# Side-chain substitutions in a minibinder for an Aureispira YokE-like PH domain-containing protein

Target sequence: MKIKLKDKTLVDEYIVALTTVEKIVWQGQMGTPPKYLENYRSNNLINSLFLLLFITISYNISNGGVCFMLFVYSLPASLYLISRYESDQEQLLDFNRKHTQYLLTDKRIILMIYNKGIINIQSILYEDIKKVYSSKRLANWANIYLETKKPVDFQTFKYWSQNPHAKIVLVQIEDYQRVLDRIQEHMF

Starting binder sequence: GSSSGSSSEEEKEKRILVTAYAEIIQKLEFKLMEMQRNGYDGDFNEEEYEKTKKELEDAFEKFFDALQ

This is the structural model for those sequences.
């Protein structure tokens, strides 16, 4: 089911109505990982500086003065574009985080995933889950991966597997061990 | 019987209707998941699957209309 972001109040009303037919065991959203983990990913600026330095040295060995000046002028432009791209990606992730929700009920797992102005509501029954596991990170946040017994047609997020049995991920769940335990309790 | 409780009684009727649509939506969602699960053990009826998806979309639309 796809709902436009401007109609987000309808998602909230659906959740309220859902409580009349299902018991909500846990509700949450994508967590905010520690800045250390995000800064570790954002070393592209430093890597770009080393790449430009390497190109400049290689060009000077090749004795091409005119092309050297073109590389020097390209350095600030490249740094600006890389910085802008990283900032745009961080803003996109933050916006997705505020509008994506996960629900565990007594019967199923419901994912309300925001992407590009649309909230996509999808669910999976506990009986269709073969295996659940988490990635372990340096913090209390982890992704929770759901391996399904049969391939599913889920809308993928850019960080999800292309394997049709492993398309379902609860991304960056705070206190992930509690959520993992809850899922495992309902699988048996 | 009180005649002054029409707003409260109208809200109760809306809650009953909303609950009924929530139940219909749940059943359609479970039907779609069952059809997808069973399709890998036998013939997958794509026409019926797409028809049921449209029924679910219609049910959501009516549900949201009832809320307003």
């Amino acid at each position: 089911m796809k709902i436009k972001l401007k109609d987000k109040t309808l998602v909230d009303e659906y959740i309220v109505a859902l409580t009349t037919v299902e018991k909500i065991v846990w509700q949450g959203q994508m967590g905010t990982p520690p800045k250390y983990l995000e800064n570790y990913r954002s070393n592209n600026l430093i890597n770009s500086l080393f790449l430009l330095l390497f190109i400049t040295i290689s060009y000077n060995i090749s004795n091409g003065g005119v092309c050297f000046m073109l590389f020097v002028y390209s350095l600030p432009a490249s740094l600006y574009l890389i910085s802008r791209y990283e900032s745009d990606q961080e803003q996109l992730l933050d916006f997705n985080r505020k509008h994506t929700q996960y629900l565990l009920t007594d019967k199923r797992i419901i994912l309300m995933i925001y992407n590009k102005g649309i909230i996509n509501i999808q669910s999976i029954l506990y009986e269709d889950i073969k295996k659940v596991y988490s990635s372990k990170r340096l913090a209390n946040w982890a992704n929770i991966y759901l391996e399904t017994k049969k391939p599913v047609d889920f809308q993928t997020f850019k960080y999800w597997s292309q394997n049709p049995h492993a398309k379902i991920v609860l991304v960056q769940i705070e206190d992930y061990q509690r959520v993992l335990d809850r899922i495992q309790e309902h699988m048996f | 019987g009180s005649s002054s409780g029409s707003s409260s009684e109208e809200e109760k009727e809306k809650r009953i209707l909303v609950t009924a649509y929530a139940e219909i939506i749940q059943k359609l969602e479970f039907k779609l998941m069952e059809m997808q699960r069973n399709g890998y053990d036998g013939d997958f009826n794509e026409e019926e699957y797409e028809k049921t998806k449209k029924e679910l979309e219609d049910a959501f639309e009516k549900f949201f209309d009832a809320l307003q």

All structures and binding outcomes described here are computed rather than measured.

## Contacts along the two helices

The first mutant changes M to S at position 33 and F to D at position 63. Binder M33, in helix 1, packs against target I124 and L125; F63, in helix 2, rests on target Y14 and A17. In short, binding is likely much worse. No reliable pose emerges, plausibly because polar groups replace two hydrophobic contacts.

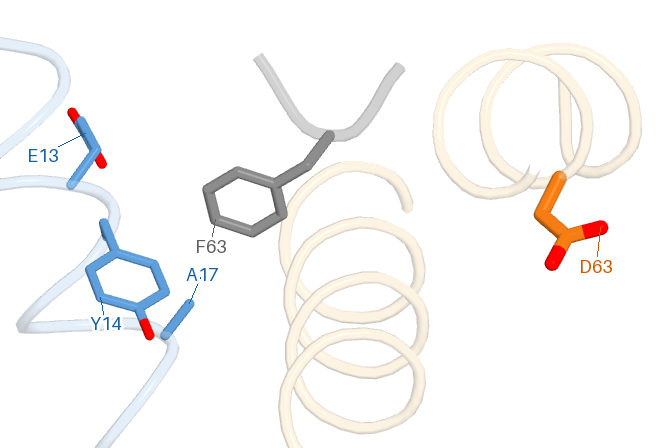
F to D at position 63, overlaid on the baseline pose near target E13, Y14 and A17, with the old side chain gray, the new one orange and target residues blue. The close-ups each come from a single predicted structure, whose polar contacts are dashed; the text follows the consensus of the predictions, so the two can differ.

The next combines Q to E at position 36, F to M at 60 and L to R at 67. Q36 grazes target D153, F60 contacts target M1 and Y14, and L67 lies against target E13. Together they seem to enhance predicted affinity greatly, and this mutant becomes the baseline. The pose shifts: E36 hydrogen-bonds to the backbone of target M1, M60 reaches target I3 and L5, and R67 contacts target V16 and forms a salt bridge with E13. A cation suits that acidic neighbour, though no substitution can be credited alone.

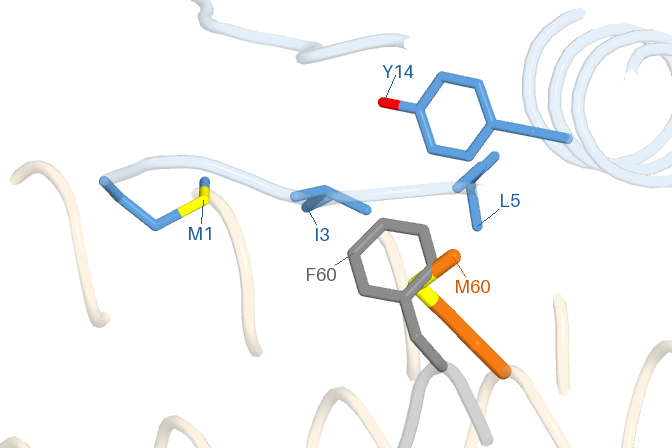
F to M at position 60, with target M1, I3, L5 and Y14.

Helix 1 then receives E to V at position 23, E to D at 29 and D to Y at 41. E23 touches target V21, and D41 pairs with target K150. E29 packs against target M1, I3 and Y14, hydrogen-bonds to Y14 and pairs with R108. Once these substitutions are made, the modelled interaction is severely undermined. The shorter D29 keeps its polar bonds but loses M1 and I3, V23 scarcely reaches V21, and Y41 gives up the salt bridge. Binder L32 and E36 also leave M1, so the cost may be distributed.

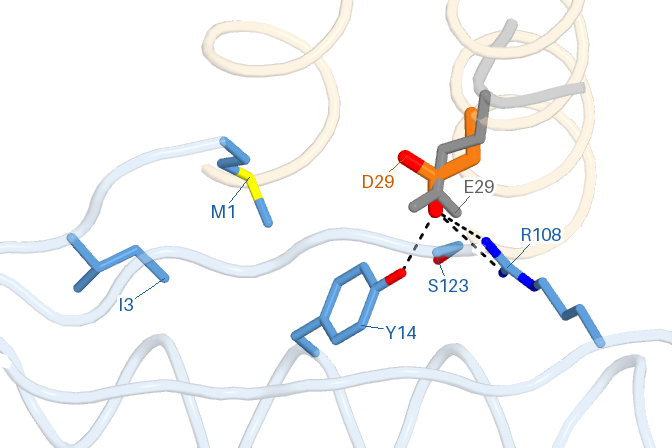
E to D at position 29, with target M1, I3, Y14, R108 and S123.

Another mutant carries Y to R at position 40 and F to W at 63. Y40 lies on target K150 and P151, and F63 now on target V16 and A17. All told, it is predicted to bind far more weakly, with no dependable pose. Arginine may be repelled by K150, or tryptophan may be too bulky.

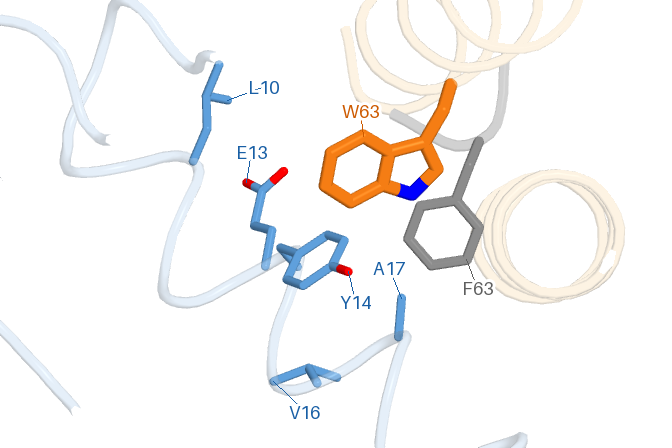
F to W at position 63, with target L10, E13, Y14, V16 and A17.

L to R at position 32 comes with F to Y at 64. L32 touches target M1, while F64 covers target L5, L10 and E13. What this mutant does to predicted binding, relative to the baseline, is reduce it sharply. R32 finds no steady partner, Y64 retains only L10, and binder E29 loses packing against M1 and Y14. Both substitutions add polarity at largely nonpolar sites, a possible cause.

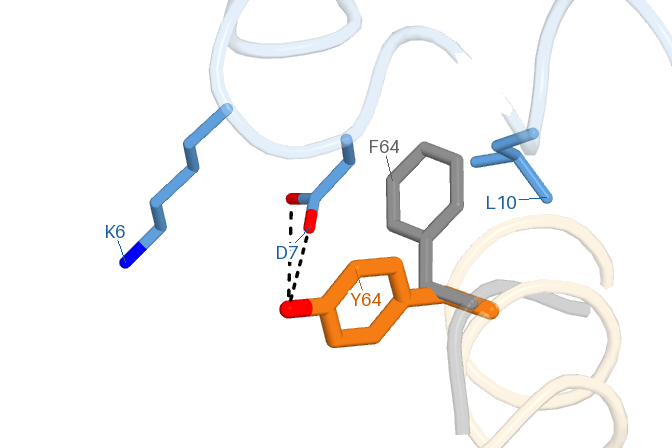
F to Y at position 64, with the old binder overlaid on the new pose, near target K6, D7 and L10.

## The face of helix 1

Q to R at position 26 accompanies E to Q at 36. Q26 rests on target V21 and hydrogen-bonds to E22; E36 both packs against and bonds to target M1. Their effect, essentially, is to reduce computed binding greatly. Q36 keeps only the backbone bond. R26 contacts target L18 and V21 but loses the E22 bond and approaches target R108, suggesting charge repulsion.

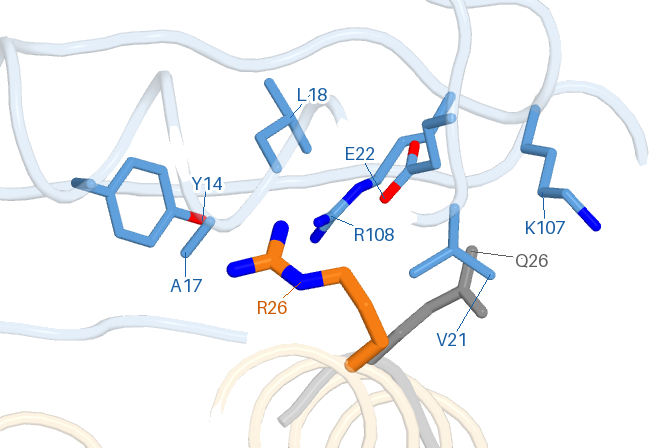
Q to R at position 26, with target Y14, A17, L18, V21, E22, K107 and R108.

The following mutant has F to Y at position 30 and D to Q at 41. F30 lies against target K107, R108 and L125, and D41 pairs with target K150. The short version: likely worse binding. Y30 gains a hydrogen bond to target E22 but loses K107, and Q41 hardly reaches K150. The new bond apparently cannot repay the lost packing and charge pair.

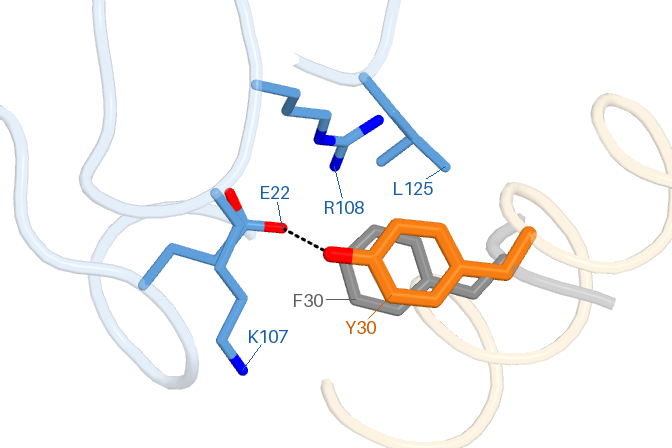
F to Y at position 30, with target E22, K107, R108 and L125.

Next come E to L at position 23, M to G at 33 and D to F at 41. The baseline residues contact, respectively, target V21; target M1, S123 and L125; and target K150. The combination seems to diminish predicted affinity drastically, and no pose is trustworthy. Glycine removes a packing side chain and tends to destabilize helices, while phenylalanine cannot form a salt bridge; either could matter.

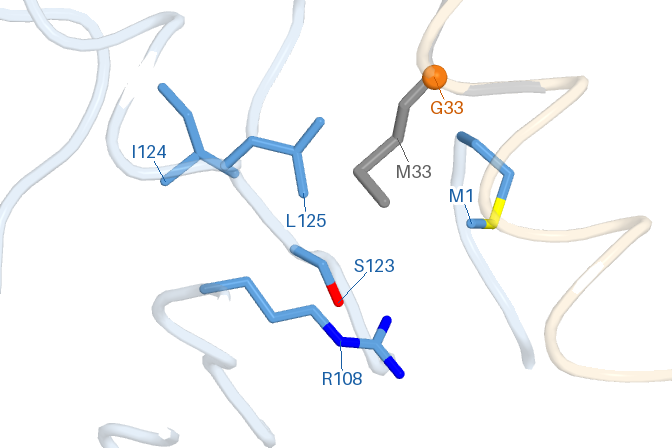
M to G at position 33, overlaid on the baseline pose near target M1, R108, S123, I124 and L125.

A further mutant joins E to A at position 36, R to K at 37 and F to S at 64. E36 engages target M1, R37 pairs with target E127 and D128, and F64 covers target L5, L10 and E13. With these made, the modelled interaction is roughly preserved, and the baseline stays. A36 has no stable contact, K37 keeps only D128, and S64 only E13. Binder M60 trades target I3 for Y14. The contacts do not explain this tolerance, but none of the three original side chains appears indispensable.

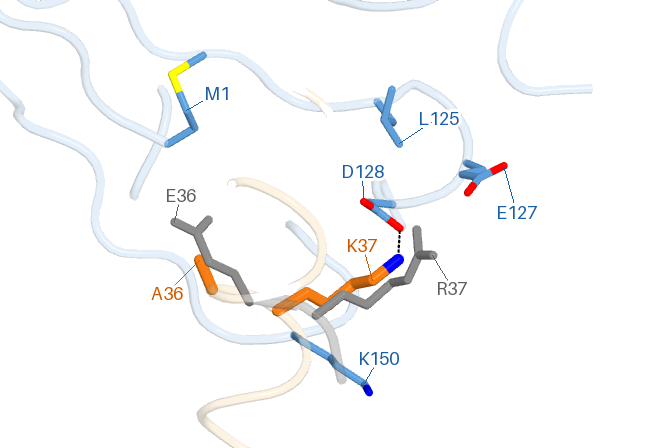
R to K at position 37 and E to A at 36, with target M1, L125, E127, D128 and K150.

## Contacts around target M1, Y14 and A17

Q to L at position 26 is combined with E to V at 29 and F to V at 64. Q26 bonds to target E22, E29 to target Y14 and R108, and F64 packs around target L10. Overall, this mutant is expected to bind far more weakly, and its placement is uncertain. Since serine is tolerated at 64 in the preceding mutant, the loss of polar groups at 26 and 29 is the likelier cause.

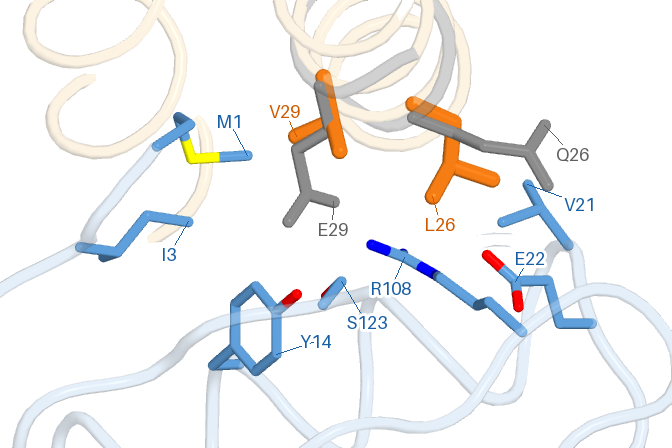
E to V at position 29 and Q to L at 26, overlaid on the baseline pose near target M1, I3, Y14, V21, E22, R108 and S123.

Another combination is L to T at position 32, M to R at 33 and F to Y at 63. L32 and M33 both touch target M1, and F63 contacts target V16 and A17. What it does to predicted binding is lower it steeply, leaving no credible pose. All three add polarity at hydrophobic contacts, and R33 might also be repelled by target R108.

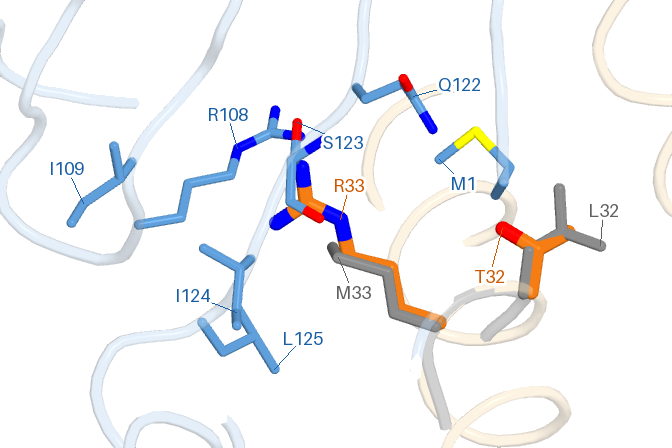
M to R at position 33 and L to T at 32, overlaid on the baseline pose near target M1, R108, I109, Q122, S123, I124 and L125.

T to I at position 19 appears with K to E at 53 and R to L at 67. T19 touches target T20, K53 brushes target K2, and R67 pairs with target E13. In essence, these reduce computed binding heavily, and no pose is well supported. Leucine cannot keep the E13 salt bridge, a plausible but unisolated cause.

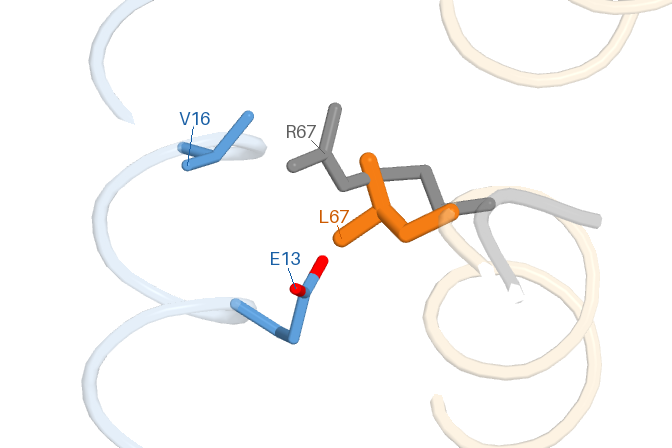
R to L at position 67, overlaid on the baseline pose near target E13 and V16.

The next mutant has A to Y at position 22, Y to I at 40 and F to H at 64. A22 sits against target A17 and T20, Y40 against target K150 and P151, and F64 against target L5, L10 and E13. Briefly, binding is likely far worse. The pose is unresolved; tyrosine may not fit where alanine approaches the target helix so closely.

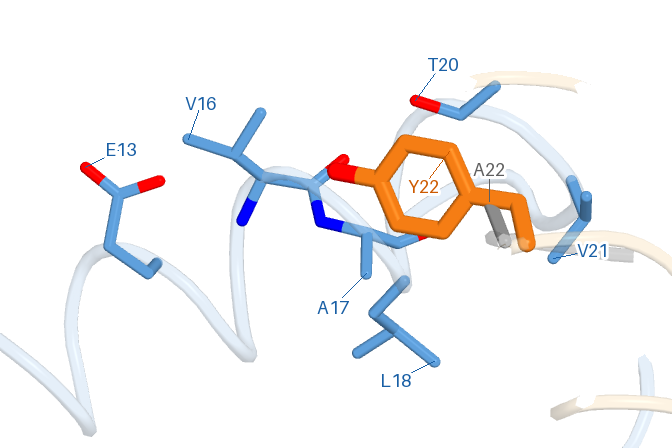
A to Y at position 22, overlaid on the baseline pose near target E13, V16, A17, L18, T20 and V21.

V to L at position 18 is paired with M to L at 33. V18 has no lasting target contact, whereas M33 packs against target M1, S123 and L125. The pair seems to enhance predicted affinity and becomes the baseline. L33 keeps the same partners, L18 still has none, and binder M60 loses target L5. Contacts do not explain the gain, though leucine favors helices more than valine and is less flexible than methionine.

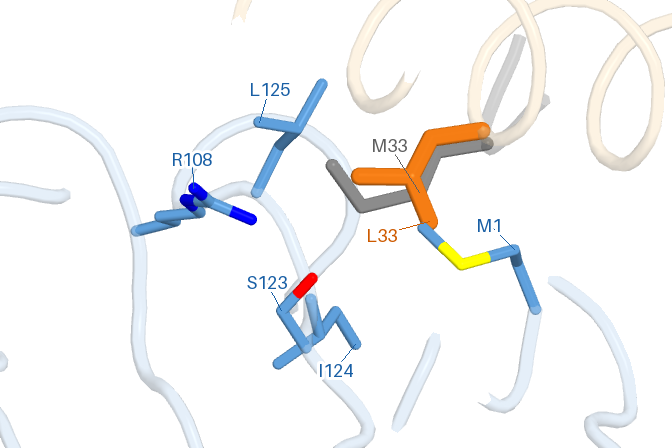
M to L at position 33, with target M1, R108, S123, I124 and L125.

S to G at position 4 comes with T to I at 19 and E to D at 29. S4, in a loop, has no steady partner; T19 touches target T20; E29 spans target M1, I3, Y14 and R108. Once these are made, the predicted interaction is greatly undermined. G4 stays unengaged and I19 keeps T20, but D29 again loses M1 and I3, while binder L32 and L33 also leave M1. The recurrence suggests that glutamate's length matters.

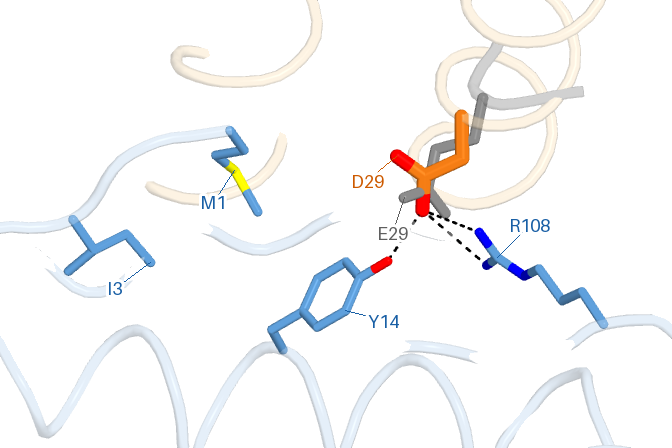
E to D at position 29, with target M1, I3, Y14 and R108.

## The assembled interface

The best design carries L18, L33, E36, M60 and R67. It has a confidently modelled interface and is predicted to bind far better than the start.

Final binder sequence: GSSSGSSSEEEKEKRILLTAYAEIIQKLEFKLLEMERNGYDGDFNEEEYEKTKKELEDAMEKFFDARQ

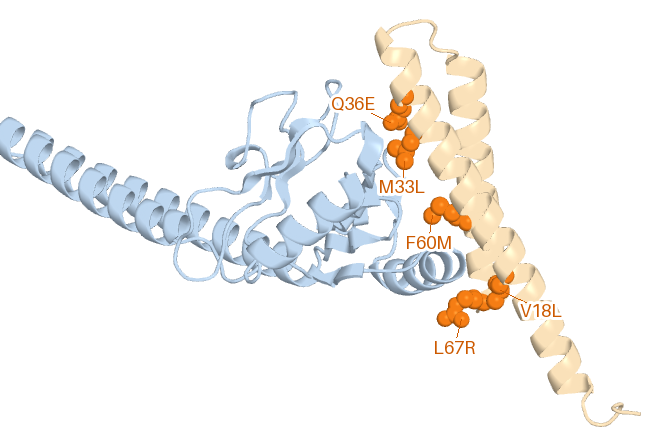
The final complex, with the target pale blue, the binder pale orange and side chains differing from the start as orange spheres.

Because substitutions come in groups, individual preferences remain inferences. On helix 1, the predictions favor small A22 against target A17 and T20, neutral polar Q26 beside target E22, and glutamate at 29 reaching target M1, I3, Y14 and R108. They favor nonpolar F30, L32 and L33 across target L125 and M1, with Y40 and acidic D41 at target K150. On helix 2, they favor M60 near target I3, phenylalanine at 63 over target V16 and A17, and cationic R67 opposite target E13. Positions 36, 37 and 64 allow some latitude.

The predictions disfavor shortening E29, adding bulk at 22, placing arginine near target R108 or K150, removing the salt bridges at 41 and 67, and weakening the hydrophobic contacts at 32, 33 and 63.